The target is a PEP-CTERM/exosortase system-associated acyltransferase from Rhodospirillales, or possibly one domain of it. Its site combines several helices, a little β-strand surface and loops, including the N-terminal segment and a long loop carrying arginines and a phenylalanine.

Target sequence: MSELRLVDLFHHHFEVAEATTDELKLKAFRLRYQVYCVENSFEPKNLEGLERDIYDGHSLHGLLIHRASGNVAGGVRLVRSRPNDPLRSFPLQEFSDDPAFCDRRRFPLAHTAEVSRFAISRDFRRRFSDTAYGDNSPGRPLVMQHITLGLMRAIMEISRAHDITDWLAVMEPALLRLLQRVGIFYAPIGGLIEHHGLRQPCAANIEEMVATSREHNFDCYEVMTDSGRLAERRTLVAA

Starting design, a 79-residue minibinder: SEMEEKFRKALKEIREIGPKNLEELIEMLKEFVRENNLTHQEAFDLVYMLVDELPDLDFSLKEIFIILFELDKVVEEQQ

Here is the predicted structure of the unmutated complex.
């Protein structure tokens, strides 16, 4: 019983999927609506019951699916660059002018994406109250950790498939602390900003982040990288 | 709801009995899953409520996944 690895238990309970079909994308947009429009007043409600924005057109969408129920447990978005309009690629560019985000050697446009629209399904949080993310229940952070780790696995899978090497983000400090508990560290870039409350602009080089995670929380590193598979160097096809 | 009341009754009994270890707790939860013919989602709901209502048990992430894994076996047996 205790001989099972955390990664094996994760694979039993959850499936990662990139939302490549209209049906799957609608699941992502409905989950975002519930979290961002209904539970939190971050975005305006609408009659469609979908939360979408101008960045979705150049984005990749990840879903975490609970295998046993078939229910969506969470979602996350990777916003890619717009090579023809690089200064209007990422949502964070609306809120931060820190010159580090313009360093194309550190953040090459073709290989950099912004992580956004991190959402955990209400069905996989607290059942018996309609509390938003950040519930003070002692058990709630622990349940949130496994879904959060699963969403990191989702963007690892998508990033590998799409040759993304660096993540940008603008995160609530609470989400950064939750990620730290599972061994995932983003580097702050600049100071806190005001956007639907306090937010921390930050970044992670995926290779460096995984190496740090391996040292700090090996079990969670295994979940995030599929025991290292997602951190392996790609074999380039010769021209 | 009727299922919520059943869950709260089960958690009260667990609190009163005070299982000695994870294995005893799992067997009590398996019995409850069988008696009430829970679905996979309902088994997940039970574990979430357990973690929330009995914080002194101080479960690790791995222990939560082990409990869910064992309960899923019982749900599958009933299907």
């Amino acid at each position: 019983m205790s001989e099972l690895r955390l990664v094996d238990l994760f694979h039993h309970h959850f499936e990662v999927a990139e939302a490549t079909t209209d049906e799957l994308k609608l699941k992502a947009f409905r989950l975002r609506y519930q979290v961002y429009c209904v539970e939190n007043s971050f975005e305006p409600k609408n009659l469609e019951g979908l939360e979408r924005d101008i960045y979705d057109g150049h984005s990749l969408h990840g879903l975490l699916i609970h295998r046993a129920s078939g229910n969506v447990a969470g979602g996350v978005r990777l916003v890619r660059s717009r090579p023809n309009d690089p200064l209007r690629s990422f949502p964070l560019q609306e809120f931060s002018d820190d010159p580090a985000f313009c360093d194309r050697r550190r953040f090459p446009l073709a290989h950099t994406a912004e992580v956004s629209r991190f959402a955990i399904s209400r069905d996989f949080r607290r059942r018996f109250s309609d509390t938003a993310y950040g519930d003070n229940s002692p058990g709630r952070p622990l349940v949130m950790q496994h879904i959060t780790l699963g969403l990191m696995r989702a963007i690892m899978e998508i990033s590998r498939a799409h040759d993304i090497t660096d993540w940008l983000a603008v995160m609530e400090p609470a989400l950064l602390r939750l990620l730290q508990r599972v061994g995932i560290f983003y580097a702050p870039i600049g100071g806190l900003i005001e956007h639907h409350g306090l937010r921390q602009p930050c970044a992670a080089n995926i290779e460096e982040m995984v190496a740090t995670s391996r040292e700090h929380n090996f079990d969670c590193y295994e979940v995030m990288t599929d025991s290292g598979r997602l951190a392996e160097r790609r074999t380039l096809v010769a021209a | 709801s009727e299922m919520e009341e059943k869950f709260r009754k089960a958690l009260k009994e667990i609190r009163e009995i005070g299982p000695k270890n994870l294995e005893e707790l799992i067997e009590m939860l398996k019995e409850f899953v069988r008696e009430n013919n829970l679905t996979h989602q309902e088994a997940f709901d039970l574990v979430y409520m357990l973690v929330d209502e009995l914080p002194d048990l101080d479960f690790s992430l791995k222990e939560i996944f082990i409990i869910l894994f064992e309960l899923d076996k019982v749900v599958e047996e009933q299907q």

All structures and binding outcomes here are computer predictions, not measurements.

At the start, binder helix 3 lies across target F124, R126 and V143, helix 4 meets target L6, L9, H13 and H146, and helix 1 reaches target F128 in the long loop. Each step alters the baseline, the best design so far, and is compared with it. Substitutions are always in the binder.

Step 1 evaluates E70→Q + D72→L, and this binder is predicted to bind more weakly than the baseline. In helix 4, E70 originally rests against target M1, while D72 grazes target H12, H13 and A68. The variant removes two negative charges, but it cannot be placed reliably on the target, so contacts offer no explanation. The starting design stays.

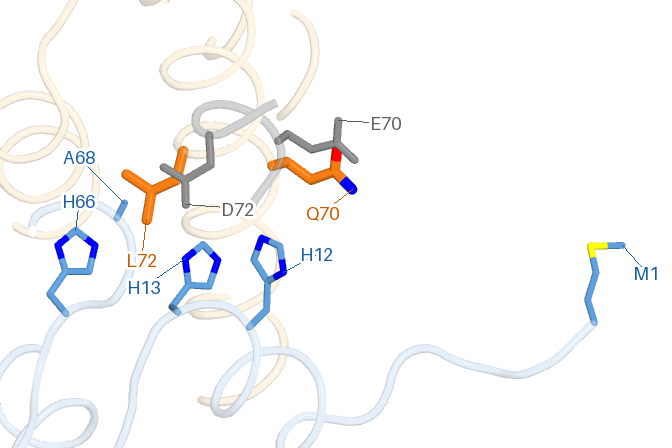
E70→Q + D72→L near target M1, H12, H13 and A68, with old side chains gray, new ones orange and target residues blue. Only one of the repeated predictions is pictured each time, with dashes for its possible hydrogen bonds; the text counts only contacts that most of the models share.

In step 2, the predicted affinity conferred by F44→W exceeds that of the baseline. The helix 3 phenylalanine contacts target H66, F124 and H146. Tryptophan keeps the first two and trades the third for target H13 and F14, so its larger ring probably fills this aromatic patch more completely. Binder K62 gains contact with target L6 and loses a hydrogen bond to the backbone of target S2. W44 is carried forward.

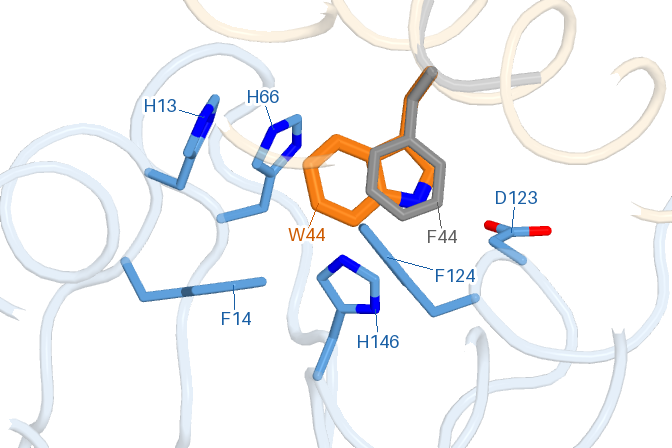
F44→W among target H13, F14, H66, F124 and H146.

With L61→M in step 3, predicted binding improves greatly. Both helix 4 side chains touch target Q145 and H146, but methionine exchanges target L6 for L142, and its backbone hydrogen bonds to target H146. An unbranched, flexible chain may let the helix settle better. Elsewhere, binder R8 gains a hydrogen bond to the backbone of target F128, and binder D45 loses its salt bridge to target R127. M61 joins the baseline.

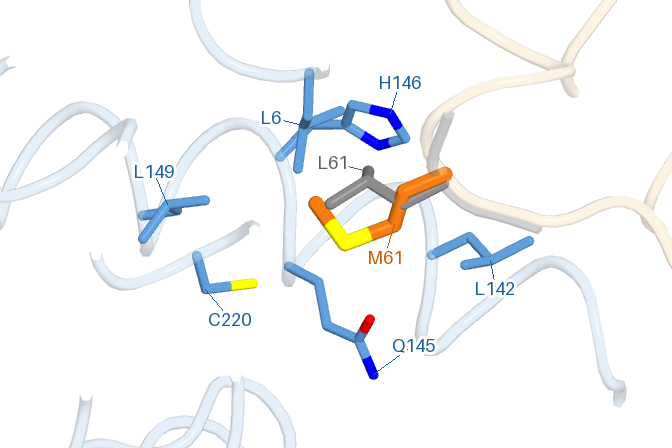
L61→M beside target L6, L142, Q145 and H146.

In step 4, M49→F appears to have little effect on modelled binding. Either side chain at this helix 3 position lies against target F128, and the aromatic ring finds no additional partner. The baseline keeps M49.

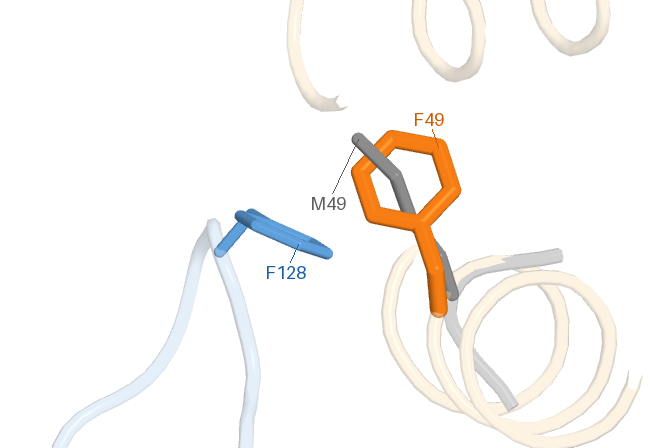
M49→F next to target F128.

In the I17→V + W44→F variant of step 5, the computed interaction is weaker than in the baseline. Position 17, in helix 1, has no lasting target contact with either residue. At 44, the smaller ring keeps target H66 and F124 and picks up V143, but gives up F14 and I147. Together with step 2, this points to the loss of tryptophan, though an effect of V17 within the binder cannot be excluded. Neither is kept.

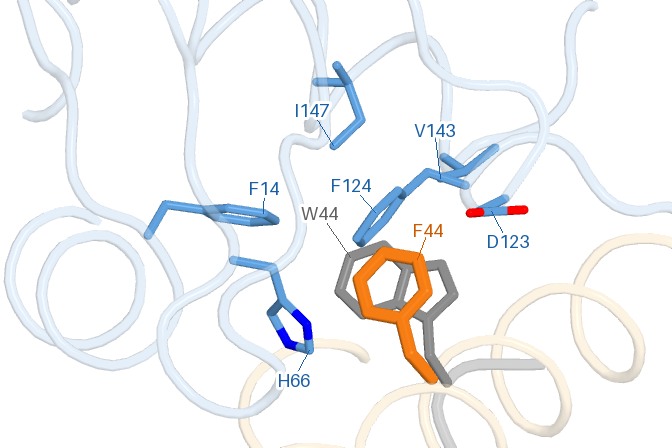
W44→F among target F14, H66, F124, V143 and I147.

Step 6 evaluates Q41→M + V51→A, both in helix 3, and this binder is predicted to bind more strongly. Q41 hydrogen bonds to target N71 and the backbone of D123, and touches F124. Methionine gives up those bonds and lies along target S69, D123 and F124. V51 contacts target G139, whereas alanine only brushes target L142.

Binder Y48 also gains target L142, and binder M61 reaches target V182 and C220, while the R8 hydrogen bond disappears. Closer nonpolar packing may outweigh the lost polar bonds, but neither substitution can be credited alone. Both are carried forward.

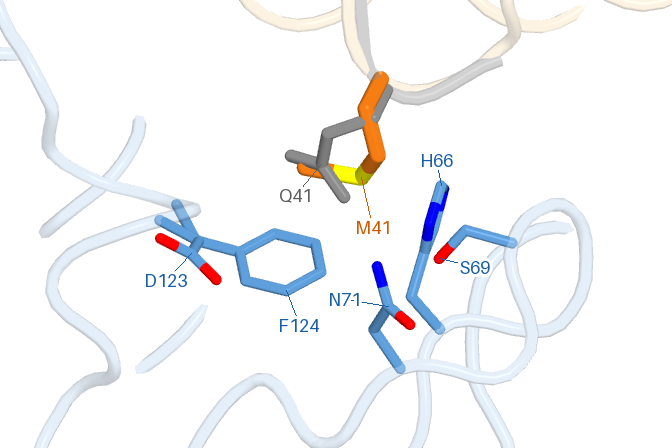
Q41→M beside target S69, N71, D123 and F124.

In step 7, the modelled affinity conferred by L11→F + M49→F exceeds that of the baseline. L11 in helix 1 makes no consistent target contact, but phenylalanine reaches target F128. F49 retains the methionine's contact with that same ring and adds target R126 and R127. Binder E4 also comes near the like charge of target D130. Since M49→F alone changes little in step 4, the gain plausibly depends on F11, by itself or with F49. Both enter the baseline.

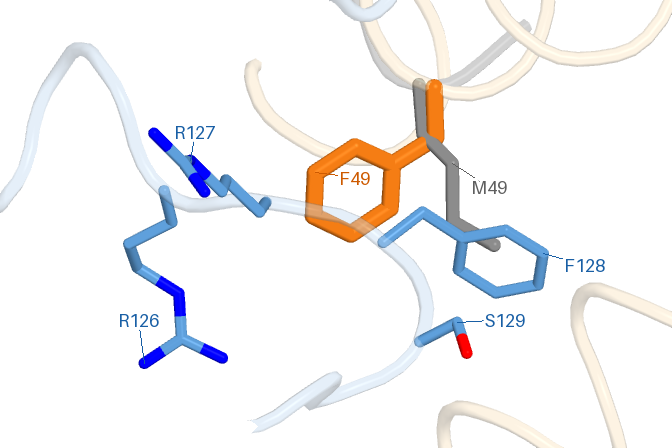
M49→F against target R126, R127, F128 and S129.

With F69→Y + E70→R in step 8, predicted binding holds steady. Tyrosine covers target L9 and H12 as phenylalanine does, with no new partner for its hydroxyl. Arginine leans on target M1, which the glutamate now only skims. This part of helix 4 seems to tolerate added polarity and a reversed charge. The baseline is unchanged.

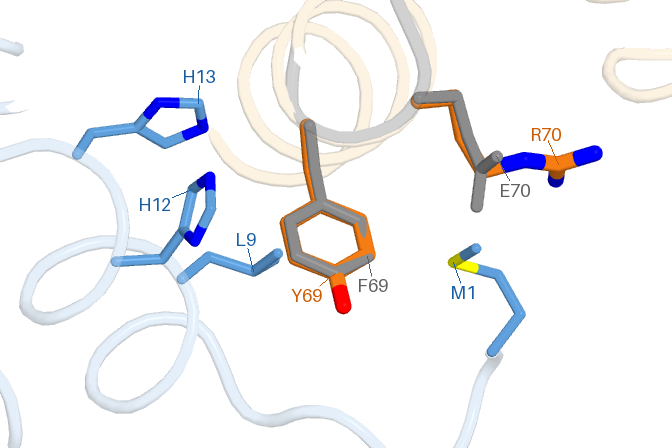
F69→Y + E70→R near target M1, L9 and H12.

In step 9, D45→N + F49→E appears to leave computed binding about the same. In helix 3, D45 forms a salt bridge with target R126, whereas the neutral asparagine touches target F128. E49 loses the ring's contact with target R126, keeps R127 and F128, and hydrogen bonds to the backbone of target F128 and S129. Binder F11 leaves target F128 as binder M3 arrives there. New interactions with the loop may offset those lost. Neither substitution is adopted.

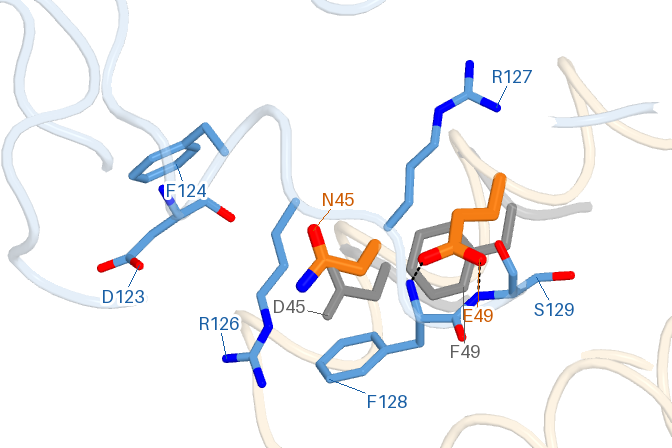
D45→N + F49→E along target R126, R127, F128 and S129.

In the M41→L variant of step 10, the predicted interaction is weaker than in the baseline. Both residues contact target S69 and F124, so the local partners do not explain the difference. Farther away, binder F11 loses target F128 and binder F49 loses target R126, suggesting that the branched leucine shifts how the binder meets the loop. M41 stays.

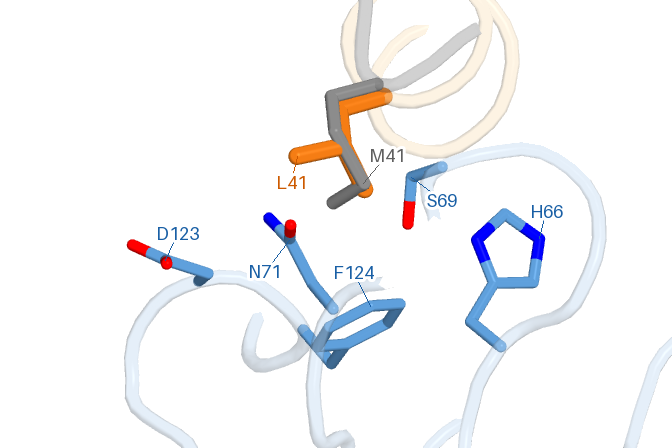
M41→L beside target S69, D123 and F124.

Step 11 evaluates E4→I + H40→E, and this binder is expected to bind more weakly. In helix 1, isoleucine keeps the contact with target F128 and removes a negative charge near target D130, but its side chain cannot make the glutamate's hydrogen bond to the backbone of target S129. Position 40, in helix 3, touches target A68 either way. Binder F11 also loses target F128, and F49 loses target R126 and R127. A looser hold on the loop is a plausible cause, attributable to either substitution, and both are dropped.

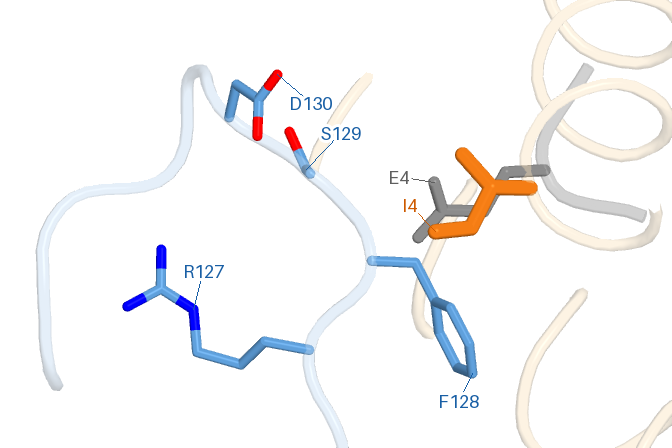
E4→I near target R127, F128, S129 and D130.

In step 12, the predicted affinity conferred by F59→N + D72→G trails that of the baseline. In the loop before helix 4, asparagine makes fuller contact with target L142 than F59 does, while glycine loses the faint contacts of D72 with target H13 and A68. Binder F11 and F49 shed the same contacts as in step 11. Glycine may destabilize helix 4, or F59 may support the binder's fold, but this pair cannot separate the two. The baseline stands.

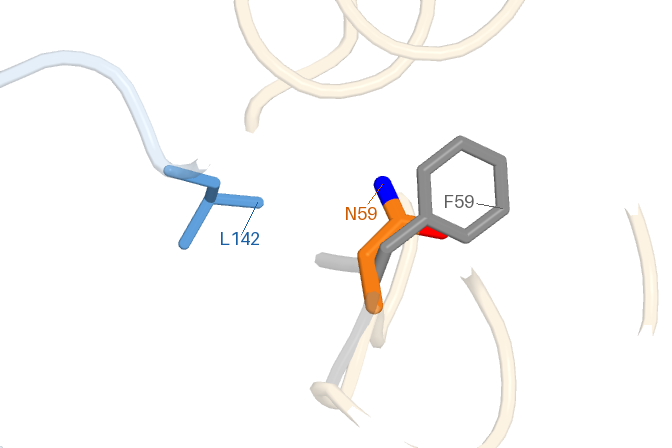
F59→N next to target L142.

With W44→K + E53→Q in step 13, both in helix 3, predicted binding weakens greatly. W44 spans target F14, H66, F124, V143 and I147 and hydrogen bonds to the backbone of F124. Lysine touches only target F124 and bonds to the backbone of target D123. Position 53 goes from resting on target F128 to grazing S129, and the salt bridge from binder D45 to target R126 is among the other losses. Replacing a broad ring with a slender, charged chain in a largely nonpolar pocket is the likeliest cause, although Q53 may contribute. Both are discarded.

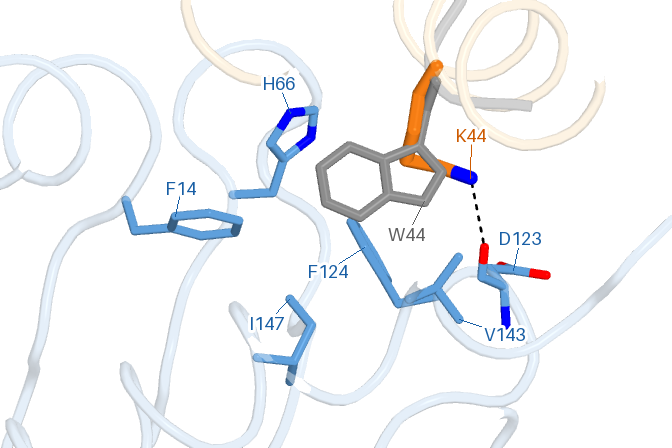
W44→K among target F14, H66, D123, F124, V143 and I147.

In step 14, R8→N + I64→A appears to make little difference to modelled binding. Asparagine in helix 1 preserves the arginine's contact with target F128. In helix 4, alanine scarcely reaches target L142 and H146, against which isoleucine sits. That packing seems dispensable, unless N8 compensates for it. The baseline retains R8 and I64.

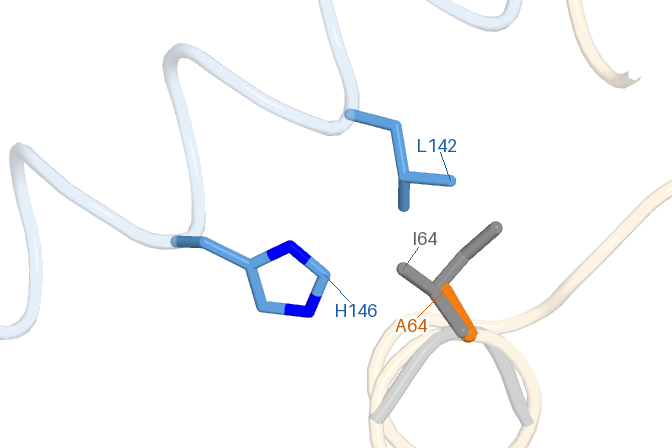
I64→A beside target L142 and H146.

In the D72→Y variant of step 15, the predicted interaction is about as strong as in the baseline. Where aspartate only skirts target H13 and A68, tyrosine lies against both and against target H66, to which it also hydrogen bonds. The added contacts bring no evident benefit, and the structure does not show why. D72 stays.

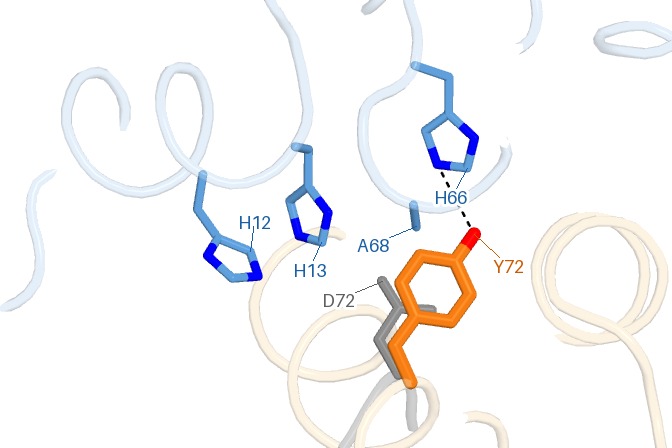
D72→Y near target H13, H66 and A68.

Step 16 evaluates Y48→K, and this binder is predicted to bind far more weakly. From the middle of helix 3, tyrosine covers target L142, V143 and H146 and hydrogen bonds to that histidine. Lysine keeps only V143 and bonds to the backbone of target D123 and R125. Binder E4 and F7 lose target F128, although E4 gains a salt bridge to target R127. The new polar bonds apparently cannot replace the ring's packing, and a positive charge may be unwelcome near the loop's arginines. Y48 is retained.

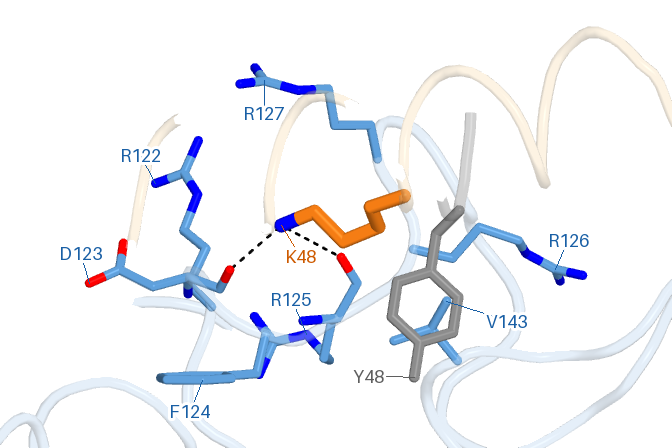
Y48→K among target D123, R125, R126, R127 and V143.

In step 17, the computed affinity conferred by F49→M roughly equals that of the baseline. Methionine keeps target F128 and gives up R126 and R127 at no apparent cost. This agrees with step 4 and suggests that L11→F supplies most of the gain in step 7. The baseline keeps F49.

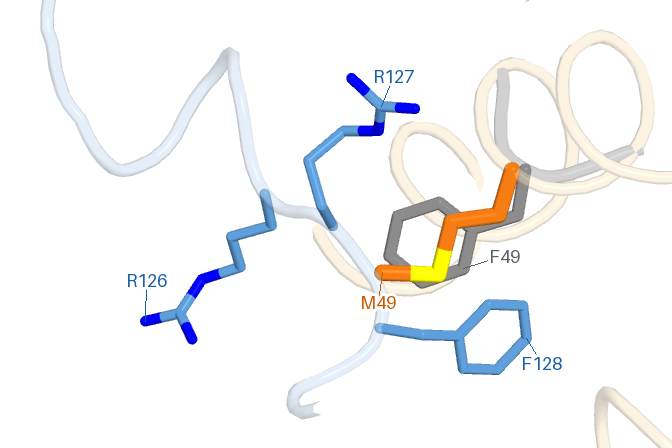
F49→M against target R126, R127 and F128.

With F59→R in step 18, predicted binding weakens. Both side chains make only glancing contact with target L142, which does not account for the result. Binder M61 gains target L6 and L149, while binder F11 loses target F128 and F49 loses target R127. As in step 12, removing the phenylalanine may disturb the binder loop that positions helices 3 and 4. F59 stays.

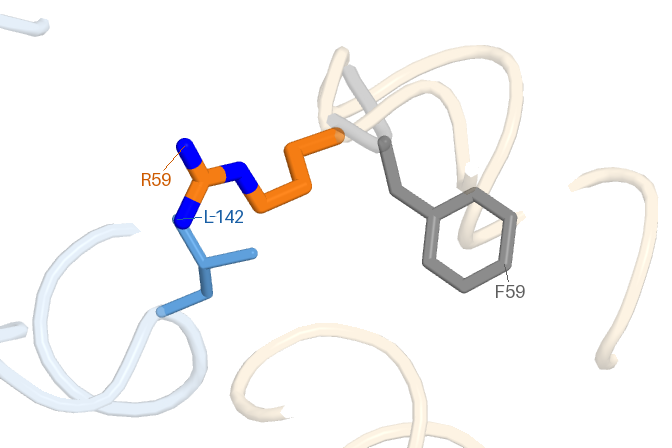
F59→R next to target L142.

The best design is the one from step 7, predicted to bind far more strongly than the start, with a confidently modelled interface. It carries L11→F + Q41→M + F44→W + M49→F + V51→A + L61→M.

Final sequence: SEMEEKFRKAFKEIREIGPKNLEELIEMLKEFVRENNLTHMEAWDLVYFLADELPDLDFSMKEIFIILFELDKVVEEQQ

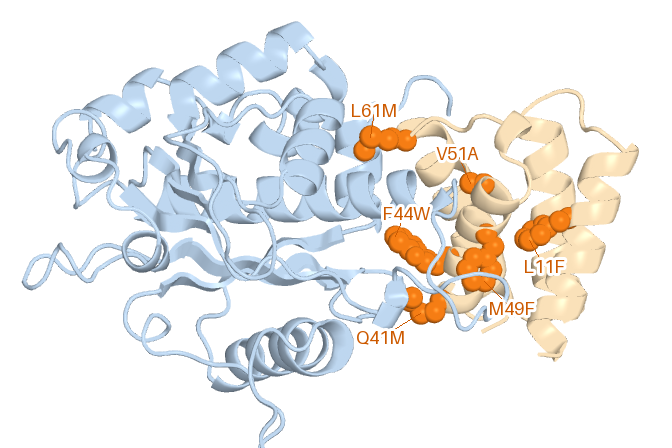
The final complex, with the target pale blue, the binder pale orange and side chains that differ from the start as orange spheres.

The predictions favor a binder built around two large aromatics on helix 3: W44 in the pocket formed by target F14, H66, F124, V143 and I147, and Y48 across target L142, V143 and H146. They prefer flexible methionine to leucine at 61, beside target Q145 and H146, and at 41, beside target S69 and F124. They also favor a phenylalanine at 11 within reach of target F128, while A51 is supported only in combination with M41. Binder F65, lying against target L6, L9, F10, H13, F14 and H146, looks central but is never varied, and the same caution applies to the hydrogen bonds of binder D52 and K62.

Binder position 49 accepts methionine or phenylalanine, 72 accepts tyrosine, and 8, 45, 64, 69 and 70 tolerate certain paired substitutions. Above all, the predictions argue against trading the central aromatics for lysine. They also disfavor replacing F59 with a polar residue, and the pairs E4→I + H40→E and E70→Q + D72→L. Extra contacts alone are no guide to a predicted gain, and the favored designs keep the central patch covered with aromatic and flexible nonpolar side chains.